# Editing a minibinder against a Schleiferilactobacillus bacteriocin immunity protein

The binder covers a mostly helical face of the bacteriocin immunity protein from Schleiferilactobacillus, where aromatic and aliphatic side chains lie alongside charged and polar ones. All structures and outcomes here come from computation, and none has been measured.

Target sequence: MSKPSITEQTQALFSDMYTILGPEFPKIRGFLLQAYKDLDRNAPQVIIARLTNTIYQESLGKRPAYPQQFEDDLAALGRLMTSNGYGYVLGYDWRNRYY

Starting binder, 86 residues: SLEDELDPELIKLLKKAKAAYGDNEKMYKYVKKALKKLEKLVKKEKNPMKKEIYEVMRKYVEAWIKDKEENGKPSIIYFYPFMALN

In silico complex, binder last:
Amino acid sequence: MSKPSITEQTQALFSDMYTILGPEFPKIRGFLLQAYKDLDRNAPQVIIARLTNTIYQESLGKRPAYPQQFEDDLAALGRLMTSNGYGYVLGYDWRNRYY
Amino acid sequence: SLEDELDPELIKLLKKAKAAYGDNEKMYKYVKKALKKLEKLVKKEKNPMKKEIYEVMRKYVEAWIKDKEENGKPSIIYFYPFMALN
């Protein structure tokens, strides 16, 4: 069995994150649906950065605890950004967000 | 690679924090040390591109620490870019 592409791995993680988050997280669930759709026409690293920047902003201040599997999926998204994505996320335009 | 161009002590601390994922107290130890290093690097860095990178890294590390202290179980969203370190 061949190794899944970065896009395929990202799709699986976005789908898992959406399933894990119940309807009590409607904003993040909405952003996940848009990000999943955007993977069809964009590099996965760009969409991962856009989604995670958005979740970053939604997480600021007092917030409910995210389910542990959602946290593990975020960590896995970070691992997909190995080497080349590091500079893109950290040194790039924070305005790359869904709102 | 970008991590080859950044301060090696900072990168070592962040790699130790990454390796401690799942143990928030151990991560906290290394993330606090990384913040102290970042505060110095931001002040002394002359290259404007590297300075901006250190400022963004400081923002992430500060947010992780604040989340740890306020919520007890910090979200990896404030550390996730460092999960890309080897």

Each candidate is made from the best design so far and compared with it. Edits carry forward only when a candidate comes out ahead.

## K59M, Y80T and M83R

With K59M, Y80T and M83R, the candidate comes out far behind in the prediction. In the starting binder, Lys59 rests on target Trp94, Tyr80 hydrogen-bonds to target Thr52, and Met83 covers target Ala75 and Gly78. The candidate cannot be placed reliably, so the harmful edit is unknown.

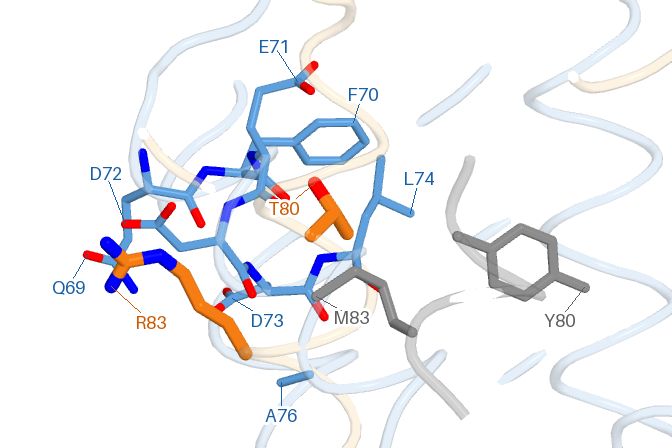
Y80T and M83R laid onto the earlier pose, with old side chains gray, new ones orange, and target residues including Glu71, Asp72 and Leu74 blue. Throughout, dashed lines are the polar contacts of just the one model drawn; a bond that most other predictions lack is treated as absent in the text.

## D67E, Y80R and M83Q

D67E, Y80R and M83Q also land far behind, with no dependable pose. Binder Asp67, in helix 3, forms a salt bridge with target Arg63, and glutamate keeps that charge. The other edits put strongly polar groups where binder helix 4 meets target Thr52, Ala75 and Gly78, which may disrupt packing.

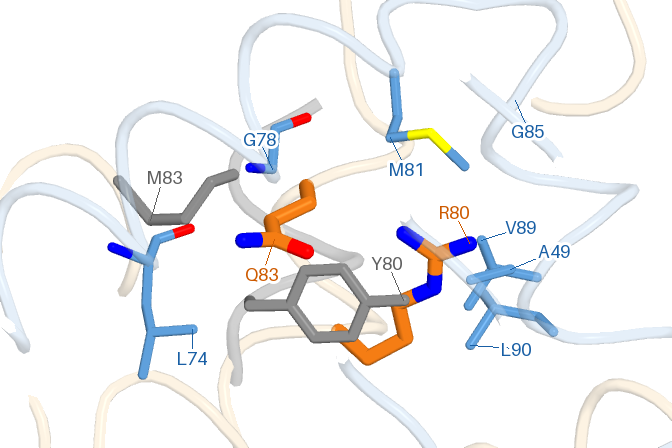
Y80R and M83Q laid onto the earlier pose, near target Leu74, Gly78 and Met81.

## L14Y, K73Y and I77V

The prediction puts L14Y, K73Y and I77V far behind. Binder Leu14 has no lasting target contact, Lys73 hydrogen-bonds to target Gln68, and Ile77 nestles among target Thr52, Ile55, Tyr56 and Leu74. The shorter valine may underfill that largely nonpolar patch, but the pose is uncertain and the edit is not isolated.

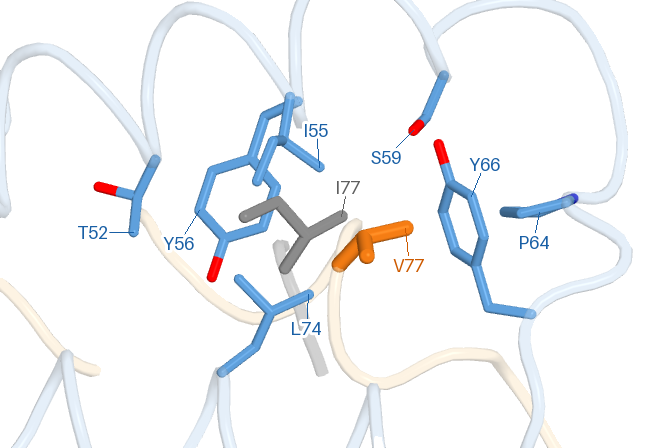
I77V among target Thr52, Ile55, Tyr56 and Leu74.

## V56N, Y80M and N86D

V56N, Y80M and N86D come out ahead in the prediction and carry forward. Binder Met80 gives up tyrosine's hydrogen bond but still touches target Thr52, and reaches Leu74 and Leu77 in place of Gly78. A flexible nonpolar chain plausibly suits those leucines.

At the binder's end, Asn86 only grazes target Thr82, whereas Asp86 hydrogen-bonds to target Ser83. Binder Asn56 loses valine's contact with target Trp94, which binder Tyr60 also leaves. No single edit can take the credit.

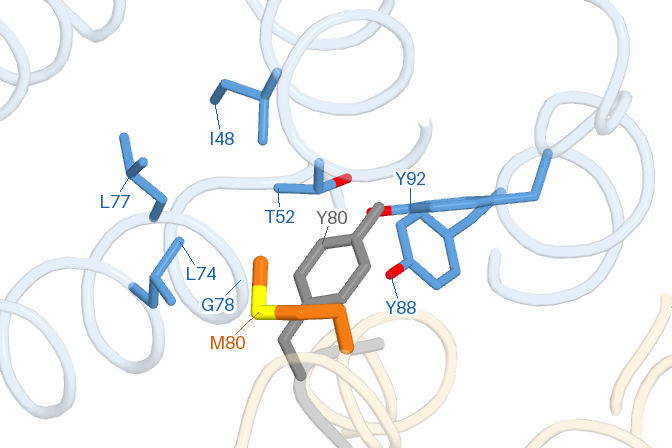
Y80M beside target Thr52, Leu74 and Leu77.

## K59E, S75A and P81F

Combining K59E, S75A and P81F leaves the candidate far behind, without a trustworthy pose. Binder Lys59 only brushes the target, but Ser75 hydrogen-bonds to target Glu71, and Pro81 sits against target Tyr88 and Tyr92. Losing the hydroxyl or crowding the tyrosines could each contribute.

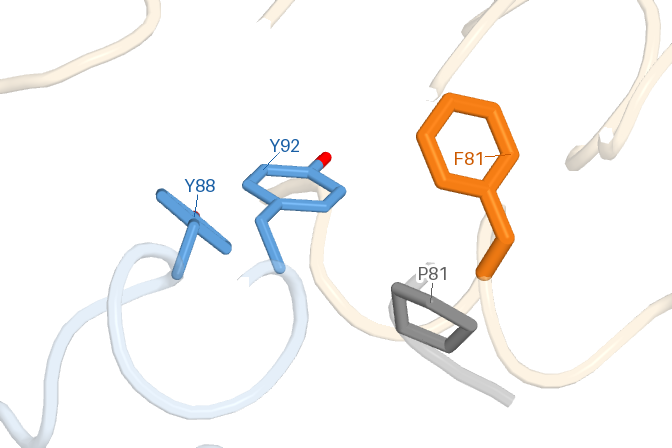
P81F with target Tyr88 and Tyr92.

## Y21W, Y60F and D67Q

Y21W, Y60F and D67Q come out far behind in the prediction. Binder Tyr21 hydrogen-bonds to target Asp72 and the Glu71 backbone, while Trp21 merely skims target Arg79. Binder Phe60 stays on target Tyr56 but lacks the hydroxyl that bonds to target Asn53. Neutral Gln67 forfeits the salt bridge to target Arg63, and binder Lys73 loses its backbone bond to that arginine. These polar losses probably add up.

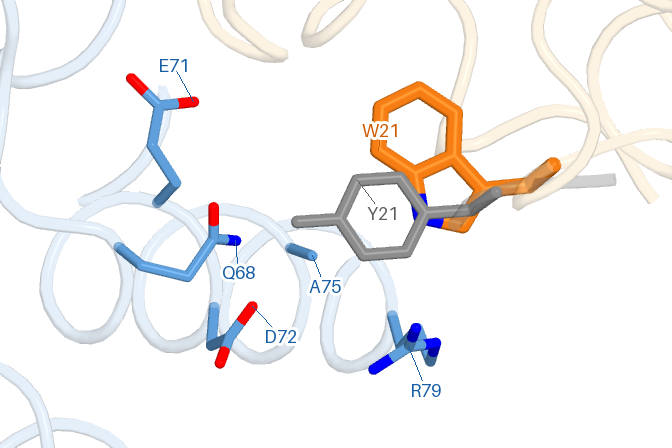
Y21W near target Glu71, Asp72, Ala75 and Arg79.

## I53W, M80D and A84I

The candidate bearing I53W, M80D and A84I falls far behind and has no reliable placement. Beforehand, binder Ile53 touches target Val89, and Ala84 fits against target Met81 and Tyr88. Both positions gain bulk, while binder Asp80 brings a charge to the target's leucine patch, where burial would likely be costly.

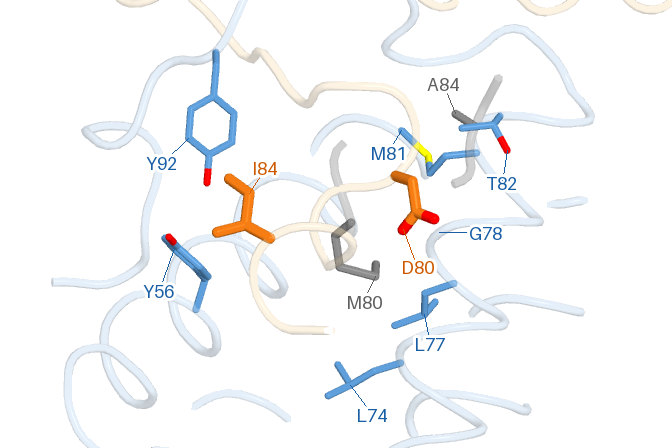
M80D and A84I with target Leu74, Leu77 and Met81.

## Y78T, M80L and P81V

Y78T, M80L and P81V finish far behind, their pose unresolved. Binder Tyr78 lies against target Tyr56, Ser59 and Arg63 and bonds to the Ser59 backbone, a reach threonine lacks. Binder positions 80 and 81 stay nonpolar but change shape, so they may also contribute.

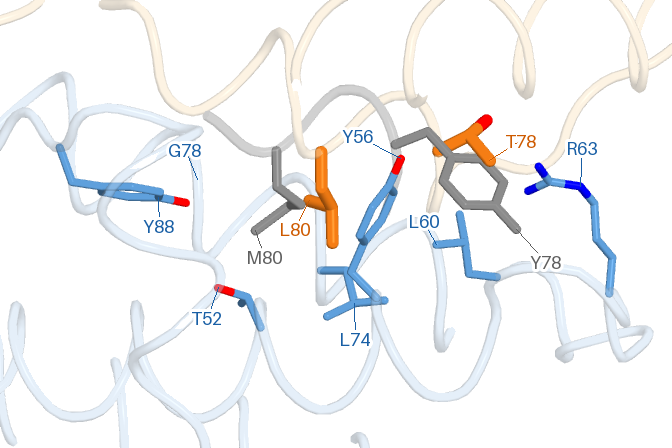
M80L and Y78T near target Thr52, Tyr56, Arg63 and Leu74.

## A84F

On its own, A84F comes out far behind in the prediction. Binder Phe84 leaves alanine's place against target Met81 and Tyr88 for Gly78, Arg79 and Thr82, and the binder shifts. New contacts form with target Tyr92 and Leu60, but binder Tyr21 loses target Asp72 and Ala75. The ring appears too large for the original fit.

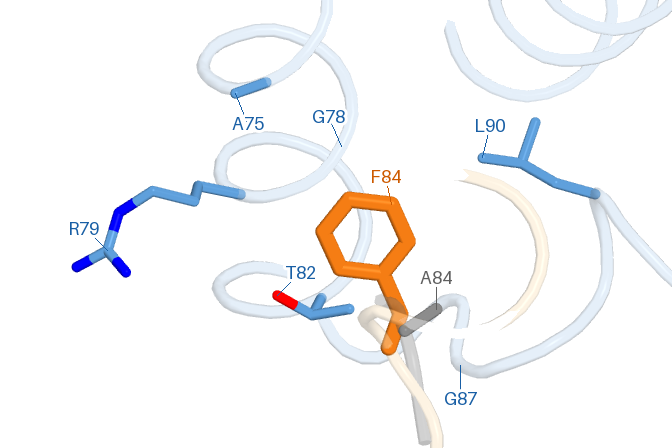
A84F with the old binder laid onto the new pose, near target Gly78, Arg79 and Thr82.

## M80G

M80G likewise drops far behind. Methionine's packing on target Thr52, Leu74 and Leu77 gives way to a faint touch on Tyr56. The binder moves and finds other contacts, but its Ile77 loses target Thr52 and Ile55, and its Tyr21 loses target Asp72. This suggests that Met80 helps seat the wider interface.

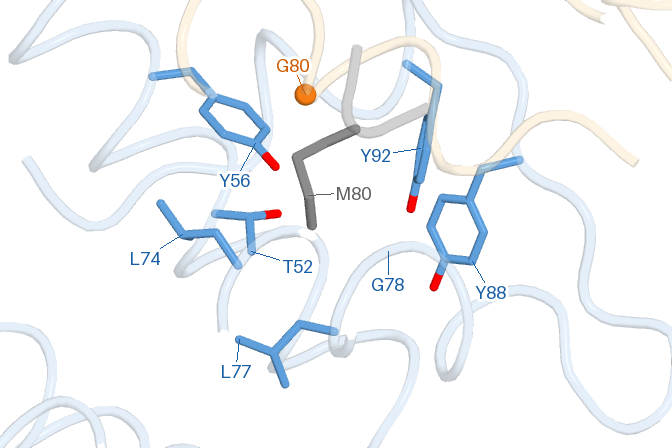
M80G with target Thr52, Tyr56, Leu74 and Leu77.

## S75A

S75A alone comes out behind in the prediction. Binder Ala75 still touches target Arg63 but cannot hydrogen-bond to target Glu71, and binder Pro81 loses target Tyr92. The serine hydroxyl seems useful as a partner for the carboxylate.

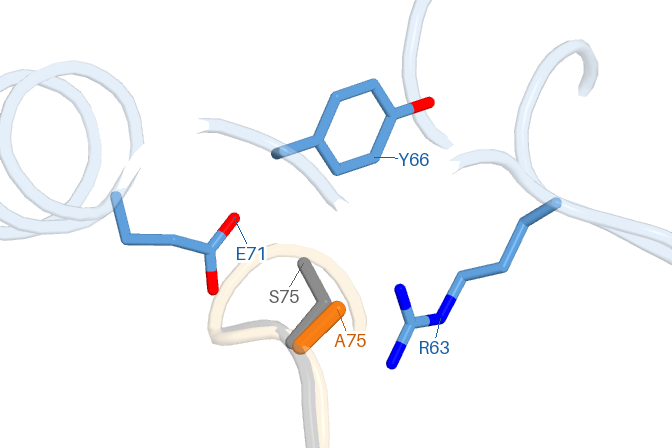
S75A beside target Arg63, Tyr66 and Glu71.

## K73Y, P74A and S75N

Together, K73Y, P74A and S75N end up behind. In this binder loop, Tyr73 trades lysine's bonds with target Arg63 and Gln68 for a bond to Glu71, while position 74 remains peripheral. Binder Asn75 touches target Glu71 without serine's hydrogen bond. Added contacts with target Tyr88 and Gly91 apparently do not compensate.

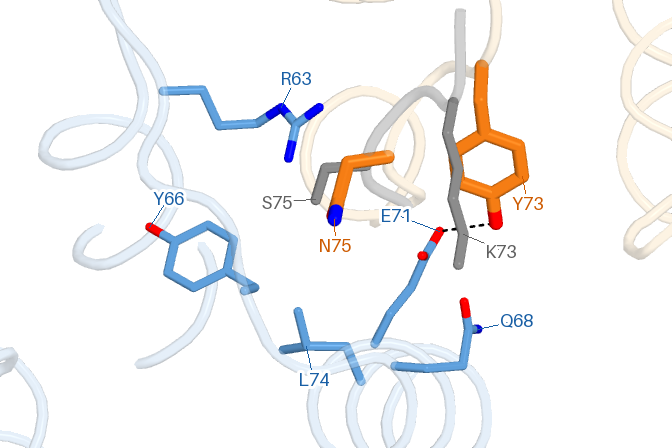
K73Y and S75N near target Arg63, Gln68 and Glu71.

## A63M, P74K and P81N

The prediction places A63M, P74K and P81N far behind and yields no convincing pose. Binder Ala63 and Pro74 scarcely meet the target, whereas Pro81 rests on target Tyr88 and Tyr92. Replacing the prolines may loosen the backbone, and asparagine may suit those rings poorly.

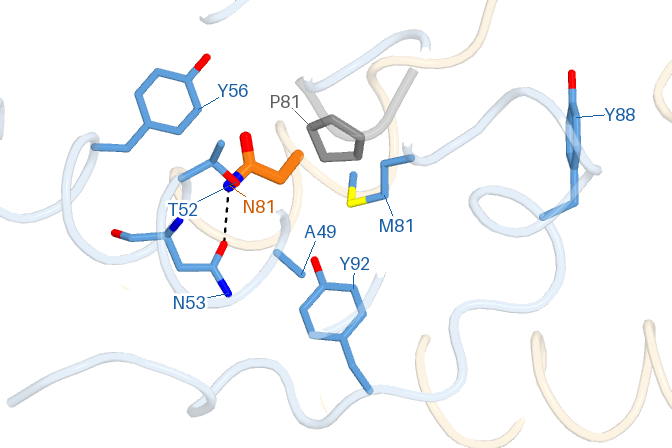
P81N with target Met81, Tyr88 and Tyr92.

## S1N, F82Y and A84L

S1N, F82Y and A84L come out far behind, again without a secure placement. Binder Ser1 and Phe82 make no persistent target contact. Crowding by binder Leu84 at target Met81 and Tyr88 is therefore plausible, and agrees with the other enlargements there.

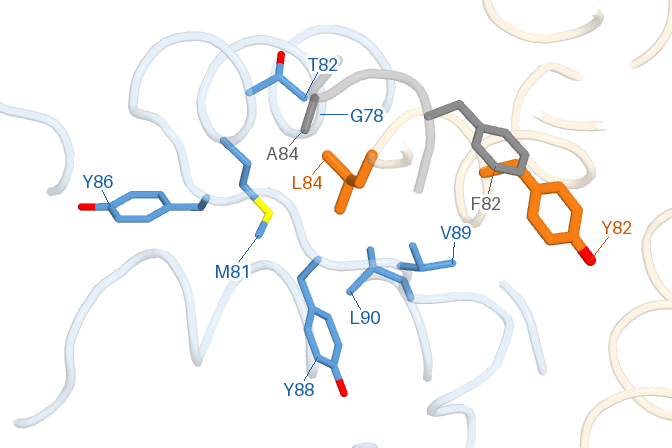
A84L and F82Y near target Met81, Thr82 and Tyr88.

## E55K, Y60R and E62K

With E55K, Y60R and E62K, the candidate comes out ahead in the prediction and becomes the best design so far. Binder Arg60 keeps tyrosine's bond to target Asn53 and contact with Tyr56, and adds Tyr92, although binder Leu2 loses target Val89. Arginine can both donate hydrogen bonds and lie against aromatic rings. Binder positions 55 and 62 stay off the interface, but their charge reversals may share the credit.

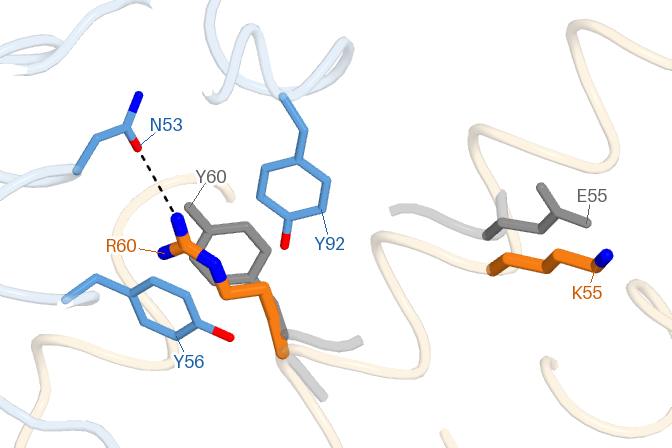
Y60R and E55K with target Asn53, Tyr56 and Tyr92.

## A63L

A63L comes out about level and is not kept. Binder Leu63 reaches target Tyr56, which alanine does not steadily touch, while binder Lys73 loses its backbone bond to target Arg63. The gain and loss may cancel.

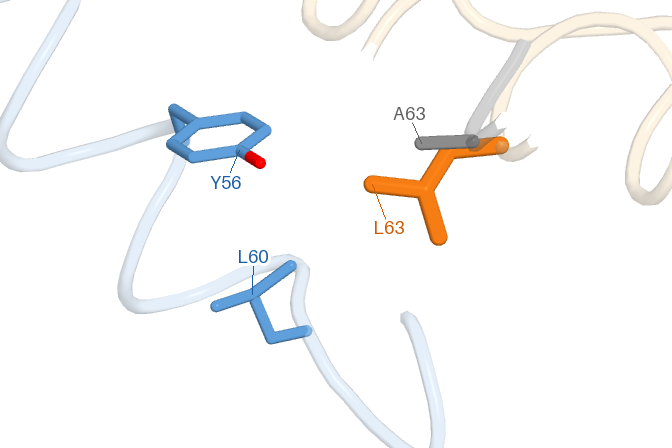
A63L beside target Tyr56 and Leu60.

## M49E

M49E moves ahead in the prediction and is kept. Neither methionine nor glutamate at this position in binder helix 3 holds a target contact, so contacts do not explain the gain.

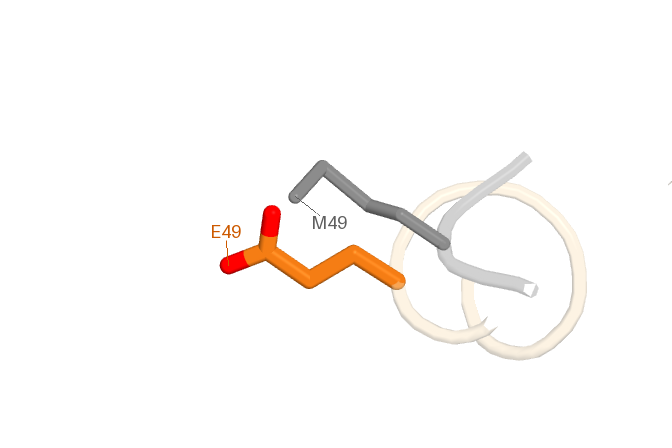
M49E, with no target residue close enough to draw.

## The design with M49E, E55K, V56N, Y60R, E62K, Y80M and N86D

The best design overall: SLEDELDPELIKLLKKAKAAYGDNEKMYKYVKKALKKLEKLVKKEKNPEKKEIYKNMRKRVKAWIKDKEENGKPSIIYFMPFMALD

It comes out far ahead of the start in the prediction, with a confidently modelled interface. In this complex, binder Asn56, Met57, Arg60 and Pro81 gather around target Trp94, and binder Asp86 rests on target Thr82.

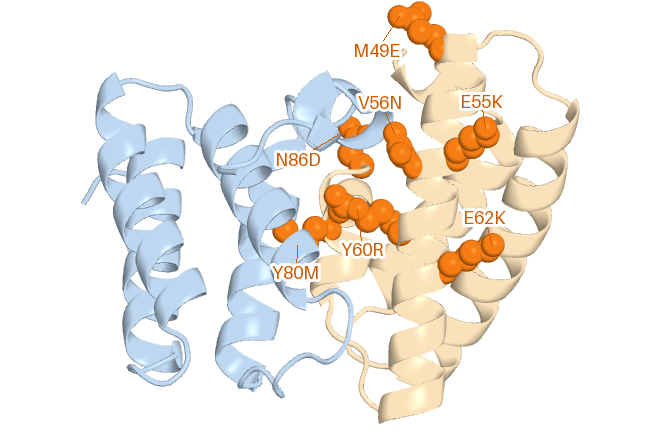
The whole final complex, with the target pale blue, the binder pale orange, and side chains that differ from the start as orange spheres.

## What this target wants from a binder

The predictions favor a nonpolar core on binder helix 4: Ile77 and Met80 against the target's Thr52 and Leu74 region, Tyr78 on target Tyr56, and a small Ala84 against target Met81. Single edits support Met80 and Ala84 directly, while the evidence for binder Ile77, Tyr78, Pro81 and Met83 comes only from combined edits.

Around that core, they favor matched polar partners: binder Ser75 with target Glu71 and, less directly tested, binder Tyr21, Asp67 and Arg60 with target Asp72, Arg63 and Asn53, respectively. Away from the interface, they prefer glutamate to methionine at binder position 49. They disfavor bulk at binder position 84, removal of the side chain at 80, and loss of the hydroxyl at 75. Charge at 80 also looks unfavorable, though it is never tested alone.